The target is the FAS1 domain of fasciclin-like arabinogalactan protein 21 from Arabidopsis thaliana.

Target sequence: TLFAIEDASFFNTSSLHPLFLKQLLHYHTLPLMLSMDDLLKKPQGTCLPTLLHHKSVQISTVNQESRTAEVNHVRITHPDMFLGDSLVIHGVIGPFSPL

Starting antibody Fv, numbered sequentially along each chain: VH: EVQLVESGGGLVQPGGSLRLSCAASGFTFKYHNMNWVRQAPGKGLEWVGEIANIYHGGTTHYAESVKGRFTISRDDSKNSLYLQMNSLKTEDTAVYYCARIDSVLDSSGQPHASFDPWGQGTTVTVSS VL: DIVMTQTPLSLSVTPGQPASISCKSSQSLLLYIGFTDLNWVLQKPGQSPQRLIYEVSNRASGVPDRFSGSGSGTDFTLKISRVEAEDVGVYYCMQMGETITFGQGTKLEIK

Structure prediction before any mutation:
């Protein structure tokens, strides 16, 4: 699962160093496929592994009635943006902490 | 209660082999990276190696001092971690601990990796 | 491998007095996205190691607030504002990269 950062201003103010971009990509990518339905079924507070070694993210908020969720207190703005055979993409409003 | 219990330590001659086990309970073992750390008598802690969880394909990493001689494996169906030690040297004499990588939340809700818990240790003595 | 160097290696402190332990890494522990994987571990006499501080400055559950961690980049410090008898043991800093390395340890004793 990939969480695509939708905040254009983040990329205007951020370093474009290749290692920064690699670590950013790995931290926003999970080694498992979770649709929005899958995310909403997880208990609030669940920690999920990322592709960045020893780094996890937390499902910080889940509301099944409004079908909204946050990861590291970052709102998912476009759930299920892409649902493929080997890849799921969700849009998020900005980068995960500690950025 | 989360517990790690090491076993299989003992006395072995240089050049010999020994297999250590770590029995895990109280958590979903397959979702956690697992580590071996050793401590020679009167010395500090030395990392031996790590085996990744099921989501990262069980990949292994080793300290240079043990590469090629030690092999870490896991059996997720038995909640067990193993350390196969070959070509043992007197320098390998130590207490061997297993330790779990756990995600702990800071005050802002950011998860961080740390070793928790550690087992009680099992003693390996390599001498002639 | 990243080498972790602790100073002092031994510390003898009068109860109620402060203590300070330095840890220096051979290269920066700061990731480009802002993580710093520096932890502190305590091994009390006759016991297995236990988690003390994670991510530079965060106290593990049950750790008194007299313990504080600080630092950045390559230089890190563990402070005990008021040492108590129960604080006796060996303190290790450690980094958690692709390989994992510990400092040499600092033995804390009570005068």
């Amino acid at each position: 699962t990939l969480f695509a950062i939708e905040d254009a201003s983040f990329f205007n103010t951020s370093s474009l160093h290749p290692l920064f971009l690699k670590q950013l990509l790995h931290y926003h990518t999970l080694p498992l496929m979770l649709s929005m339905d899958d995310l909403l079924k997880k208990p609030q507070g669940t920690c999920l592994p990322t592709l960045l070694h020893h780094k996890s993210v937390q499902i910080s908020t889940v509301n099944q009635e409004s079908r909204t969720a946050e990861v590291n207190h970052v709102r998912i703005t476009h759930p299920d943006m892409f649902l493929g055979d080997s890849l799921v993409i969700h849009g998020v409003i900005g980068p995960f902490s500690p950025l | 209660e989360v517990q790690l219990v090491e076993s299989g330590g003992g006395l072995v001659q240089p050049g010999g082999s020994l297999r250590l086990s770590c029995a895990a309970s109280g958590f979903t073992f397959k979702y956690h990276n697992m580590n071996w750390v050793r401590q020679a008598p009167g010395k500090g802690l030395e990392w031996v190696g790590e085996i990744a969880n099921i989501y990262h394909g069980g990949t292994t990493h080793y300290a240079e001092s043990v590469k090629g001689r030690f092999t870490i494996s896991r059996d997720d169906s038995k909640n067990s971690l193993y350390l196969q030690m070959n070509s043992l040297k007197t320098e390998d004499t130590a207490v061997y601990y297993c330790a779990r990588i756990d995600s702990v939340l800071d005050s802002s809700g950011q998860p961080h990796a740390s070793f928790d818990p550690w087992g009680q240790g099992t003693t390996v003595t390599v001498s002639s | 491998d990243i080498v972790m160097t602790q100073t002092p290696l031994s510390l003898s402190v009068t109860p109620g007095q402060p203590a300070s332990i330095s840890c220096k890494s051979s290269q920066s522990l700061l990731l480009y996205i802002g993580f710093t994987d520096l932890n502190w571990v305590l091994q009390k006499p006759g016991q297995s190691p236990q988690r003390l501080i994670y991510e530079v400055s965060n106290r593990a559950s049950g750790v008194p607030d007299r313990f504080s961690g600080s630092g950045s980049g390559t230089d890190f410090t563990l402070k005990i504002s008021r040492v108590e008898a129960e604080d006796v043991g060996v303190y290790y800093c450690m980094q958690m990269g692709e390989t994992i390395t510990f400092g040499q340890g600092t033995k804390l004793e009570i005068k």

Every structure here was modelled, and every binding outcome is a prediction from those models rather than a measurement.

## Round 1: heavy I101->E

Heavy I101, in CDR-H3, only grazed target H54. The thing to know about I101->E is that it was predicted to strengthen the interaction, and it became the running best.

The glutamate packed against target H54 and hydrogen-bonded to it, while heavy E50 let go of that histidine. The backbone of light G97 also bonded to it, and light I33 gained a main-chain bond with target L99. A carboxylate probably suited the polar imidazole better than a hydrocarbon did.

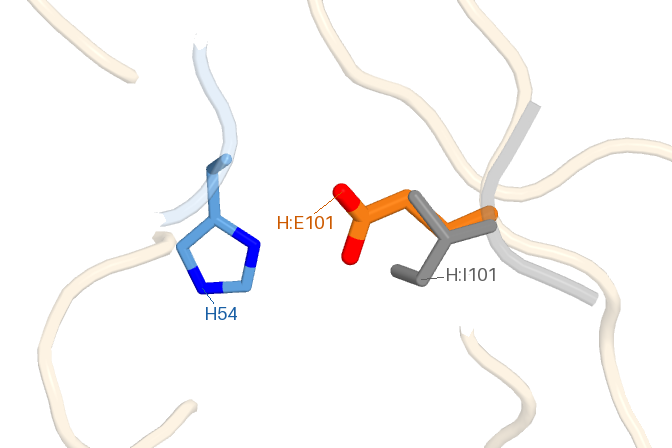
Heavy I101->E beside target H54, with the old side chain in gray, the new one in orange and the target in blue. Here and below, any dashes link polar atoms that lie close in one sampled model; the text goes by what most predictions agree on, which may be fewer bonds.

## Round 2: light L31->D

Light L31, in CDR-L1, made glancing contact with target Q23, L52 and K55. Versus the running best, L31->D was predicted to bind about equally well, so leucine stayed.

The aspartate still brushed target Q23 and K55 but formed no salt bridge. Light I33 gained packing on target L52 and lost its backbone bond to target Q23. Position 31 seemed too loosely engaged for the charge to matter.

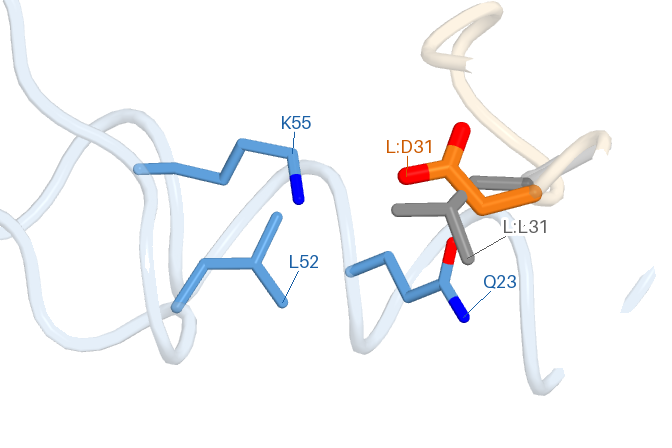
Light L31->D with target Q23, L52 and K55.

## Round 3: light Y32->Q

Light Y32, also in CDR-L1, lay across target H17, L19, F20 and Q23, hydrogen-bonding to H17 through its side chain and to Q23 through its backbone. The computed consequence of Y32->Q for complex formation was a loss, and tyrosine was retained.

Glutamine kept the contacts on the target helix but no longer reached H17, and light I33 lost its main-chain bond with target L99. The broad ring and its hydroxyl probably spanned this surface better than a flexible amide could.

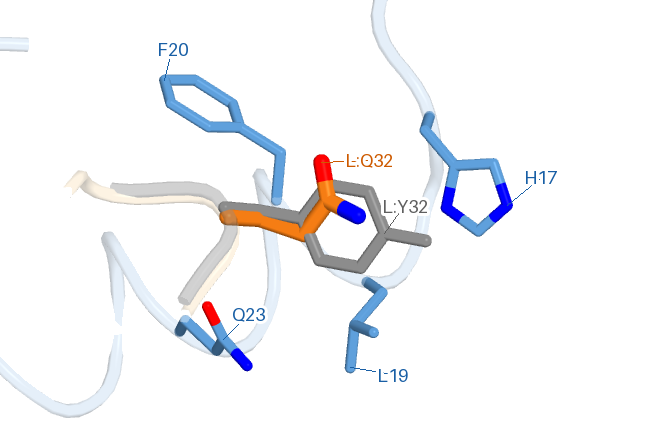
Light Y32->Q with target H17, L19, F20 and Q23.

## Round 4: heavy L105->F

Heavy L105, in CDR-H3, rested against target Q58. In the prediction, L105->F was a probable wash, and the running best stood.

Phenylalanine kept target Q58 and added C47, but heavy S103 and P111 both came off that cysteine, and heavy Q110 lost its bond to target Y27. The larger ring appeared to redistribute packing with no net benefit.

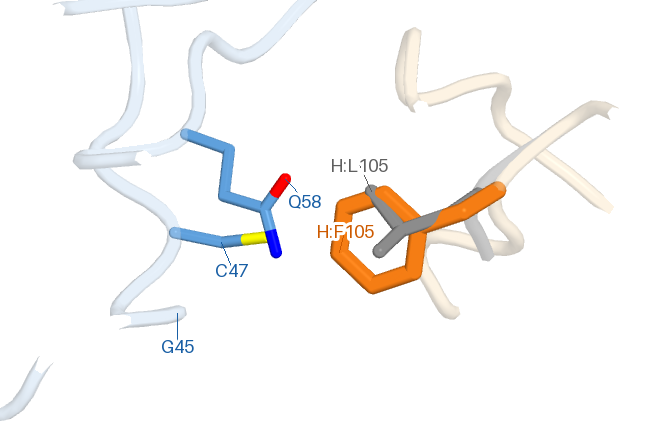
Heavy L105->F with target G45, C47 and Q58.

## Round 5: heavy L105->K

The same leucine on target Q58 was next replaced by lysine. Predicted binding of the L105->K mutant was diminished, and it was set aside.

Lysine left target Q58 to lie on C47 and bond to the backbone of G45. Although hydrogen bonds formed elsewhere in the loop, heavy S103 lost target C47 and S56, and heavy P111 lost target Q58. The long, charged side chain may have found its partner at the expense of the loop's fit.

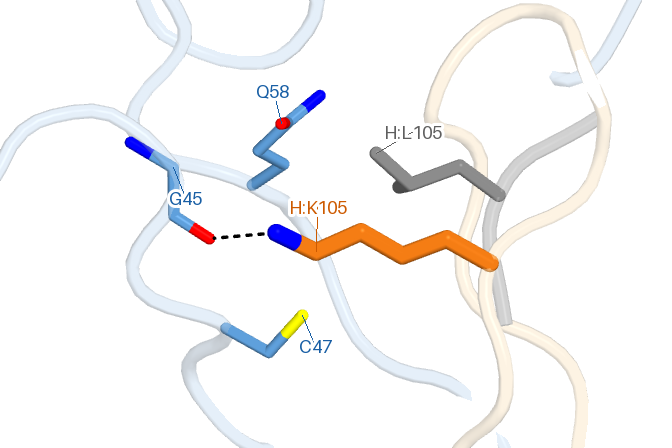
Heavy L105->K with target G45, C47 and Q58.

## Round 6: heavy Q110->I

Heavy Q110, further along CDR-H3, hydrogen-bonded to target Y27 and touched target P98. The binder carrying Q110->I slightly outperformed the running best in predicted binding and took its place.

Isoleucine kept the contact with target P98 and gave up the hydrogen bond, while light I33 lost its main-chain bond with target L99. A nonpolar neighbour may suit the proline ring, but the contacts alone did not explain the small gain.

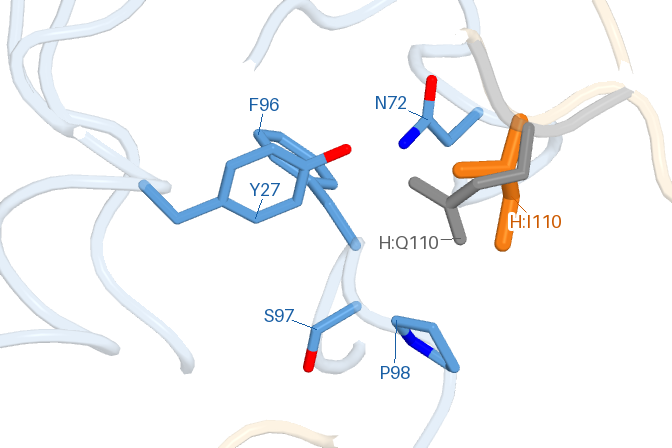
Heavy Q110->I with target Y27, N72, F96, S97 and P98.

## Round 7: light I33->P

Light I33, in CDR-L1, nestled among target F20, Q23, L24, Y27 and S97, with its backbone bonded to Q23. The main point about I33->P is that it greatly weakened the modelled interaction, so isoleucine stayed.

Proline held on to target L24, Y27 and S97 and made a backbone bond to S97, but lost F20 and Q23 altogether. Light Y32 also lost its bond to target H17. Proline has little reach, lacks an amide hydrogen and restricts the backbone, any of which could have loosened the loop's hold on the helix.

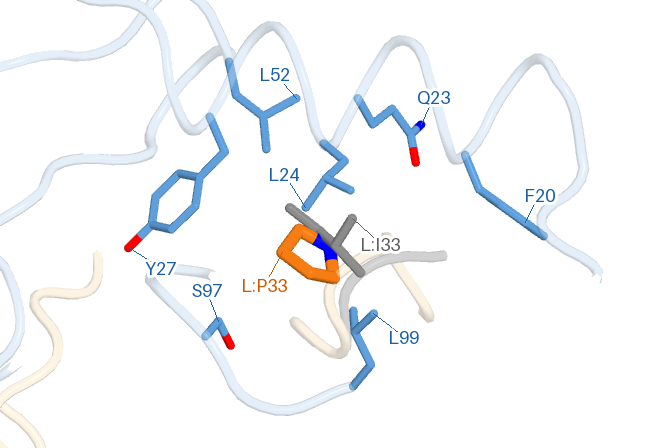
Light I33->P with target F20, Q23, L24, Y27, L52, S97 and L99.

## Round 8: heavy E101->R

Heavy E101, carried since round 1, packed against target H54 and hydrogen-bonded to it. Versus the running best, E101->R was predicted to bind far worse, and glutamate was kept.

Arginine made both kinds of contact too, and heavy N33 and E50 even gained bonds to that histidine. However, heavy P111 came away from target C47 and Q58, and heavy H56 from target P49. Accommodating a bulky positive residue probably cost packing that the extra hydrogen bonds could not repay.

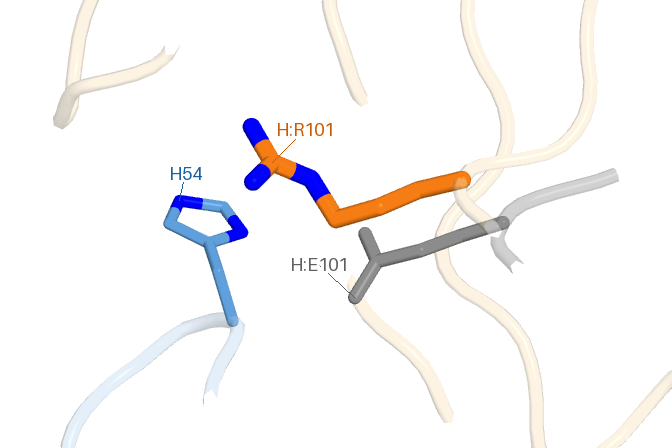
Heavy E101->R beside target H54.

## Round 9: light F35->V

The ring of light F35, in CDR-L1, contacted target Y27, K55 and P98. F35->V was computed to be a probable impairment and was not carried forward.

Valine reached only target K55. Light I33 picked up contacts nearby, but heavy I110 lost target P98 and light Y32 lost its bond to target H17. Valine was likely too short to bridge the target's helix and loops as the ring had.

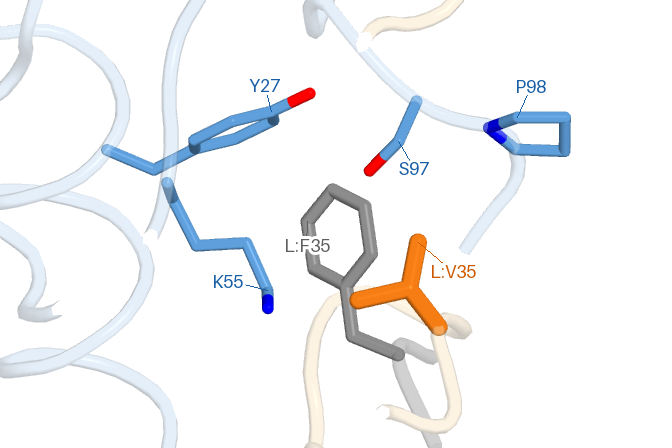
Light F35->V with target Y27, K55, S97 and P98.

## Round 10: light D37->S

Light D37, in CDR-L1, formed a salt bridge with target K55. Predicted binding of the D37->S mutant was slightly enhanced, making it the running best.

Serine held the same lysine through a hydrogen bond, and light I33 regained its main-chain bond with target L99. A salt bridge has to repay the cost of stripping water from its charges, so a small neutral partner may have been a little cheaper here.

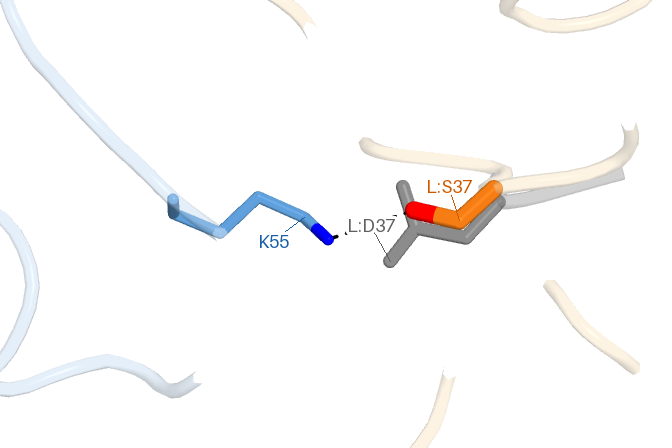
Light D37->S beside target K55.

## Round 11: light I33->L

Light I33 now touched target F20, Q23, L24, Y27 and S97, with backbone bonds to Q23 and L99. The binder carrying I33->L underperformed the running best in predicted binding and was dropped.

Leucine covered the same helical residues and traded target S97 for L99, but both backbone bonds disappeared. Since the two side chains are isomers, shape was the likely cause: branching at the beta carbon may help position the main chain.

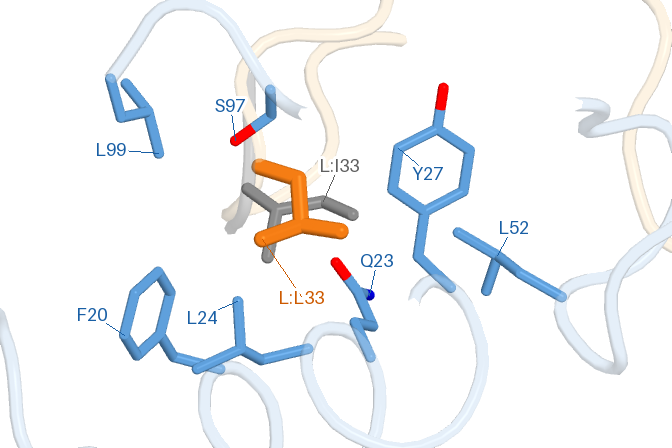
Light I33->L with target F20, Q23, L24, Y27, L52, S97 and L99.

## Round 12: light I100->T

Light I100, in CDR-L3, sat just within reach of target H54. What matters about I100->T is that it left the predicted interaction essentially alone, and the running best was unchanged.

Threonine made no lasting contact with the target. Light G97 gained a backbone bond to target H53, while light I33 lost its bond with target L99. The isoleucine had apparently contributed little.

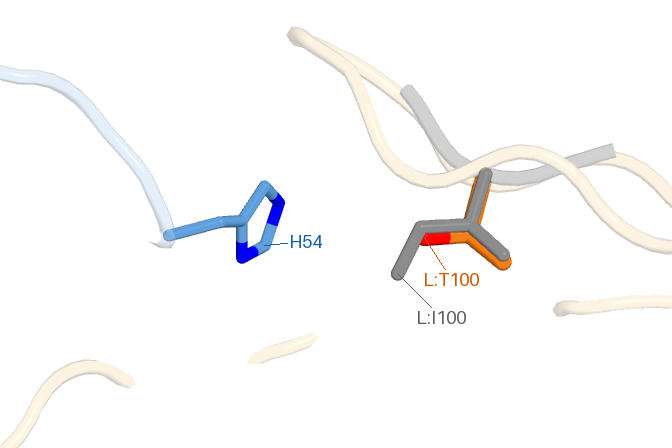
Light I100->T with target H54.

## Round 13: light I100->G

Light I100->G removed the side chain that skimmed target H54 entirely. Versus the running best, it was expected to bind about as well, and it was not adopted.

Glycine had no persistent target contact, and heavy H56 lost its packing on target P31 and P49 without evident cost. Together with the threonine result, this suggested that light position 100 was peripheral.

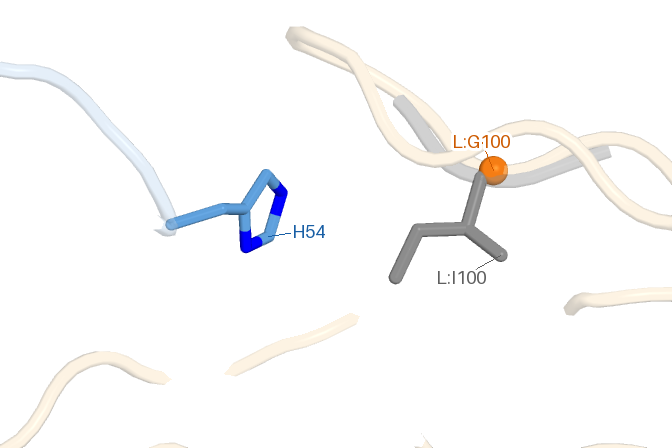
Light I100->G with target H54.

## Round 14: heavy L105->P

Heavy L105 still leaned on target Q58. L105->P made no real difference to computed complex formation, so leucine remained.

Proline kept that contact, although the backbone of heavy G109 lost its bond to the same glutamine. Leucine, phenylalanine and proline all touched target Q58 and fared alike, whereas lysine left it and fared worse. Nonpolar character probably mattered more here than exact shape.

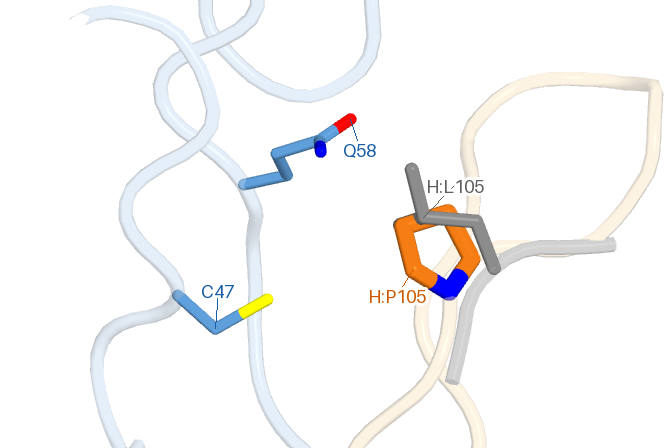
Heavy L105->P with target C47 and Q58.

## Round 15: heavy A113->H

The methyl group of heavy A113, in CDR-H3, sat against target H54. Modelled binding of the A113->H mutant was diminished, and alanine was kept.

Histidine preserved that packing and added hydrogen bonds to target S56 and the backbone of target H54. Meanwhile, heavy S103 lost its own bond to target S56, and heavy H56 came off target P31 and P49. The larger ring may have crowded the site and displaced an existing partner.

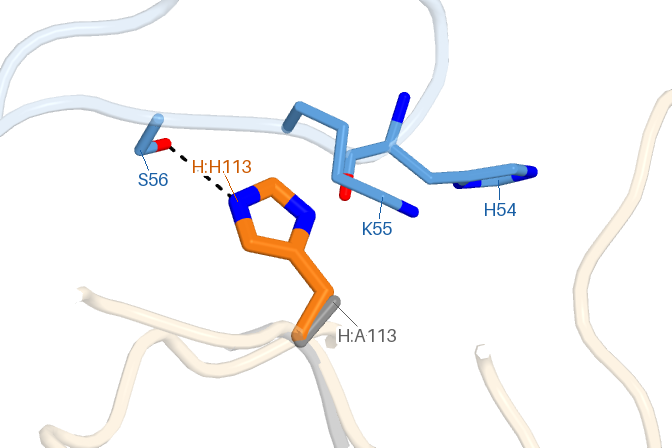
Heavy A113->H with target H54, K55 and S56.

## The overall best

The best design carried heavy I101->E/Q110->I and light D37->S. It was predicted to bind far better than the start, with a confidently modelled interface.

Final sequence: VH: EVQLVESGGGLVQPGGSLRLSCAASGFTFKYHNMNWVRQAPGKGLEWVGEIANIYHGGTTHYAESVKGRFTISRDDSKNSLYLQMNSLKTEDTAVYYCAREDSVLDSSGIPHASFDPWGQGTTVTVSS VL: DIVMTQTPLSLSVTPGQPASISCKSSQSLLLYIGFTSLNWVLQKPGQSPQRLIYEVSNRASGVPDRFSGSGSGTDFTLKISRVEAEDVGVYYCMQMGETITFGQGTKLEIK

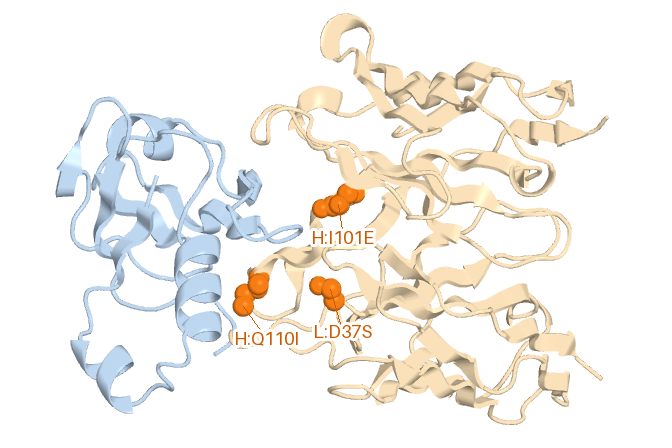
The whole final complex, with the target in pale blue, the binder in pale orange and the side chains of heavy I101->E/Q110->I and light D37->S as orange spheres.

## What this target wants

The predictions favored a closely fitted CDR-L1 against the target helix around F20 to Y27 and its neighbouring loops. That meant aromatic rings at light 32 and 35 and isoleucine at light 33, where even leucine fell short. For target K55, a neutral serine at light 37 was slightly preferred to aspartate.

In CDR-H3, they favored glutamate at heavy 101 and a small residue at heavy 113, both against target H54. Nonpolar side chains suited heavy 105 on target Q58 and, by a slight margin, heavy 110 on target P98. Heavy S103 and P111 covered the target strands, and heavy E50, Y55 and H56 met its loops, though none of these was mutated. Light 31 and 100 tolerated the mutations tried.

The predictions argued most strongly against proline at light 33 and arginine at heavy 101, and also against shrinking the CDR-L1 aromatics, lysine at heavy 105 and histidine at heavy 113. New hydrogen bonds were a poor guide to predicted binding when established packing was lost alongside them.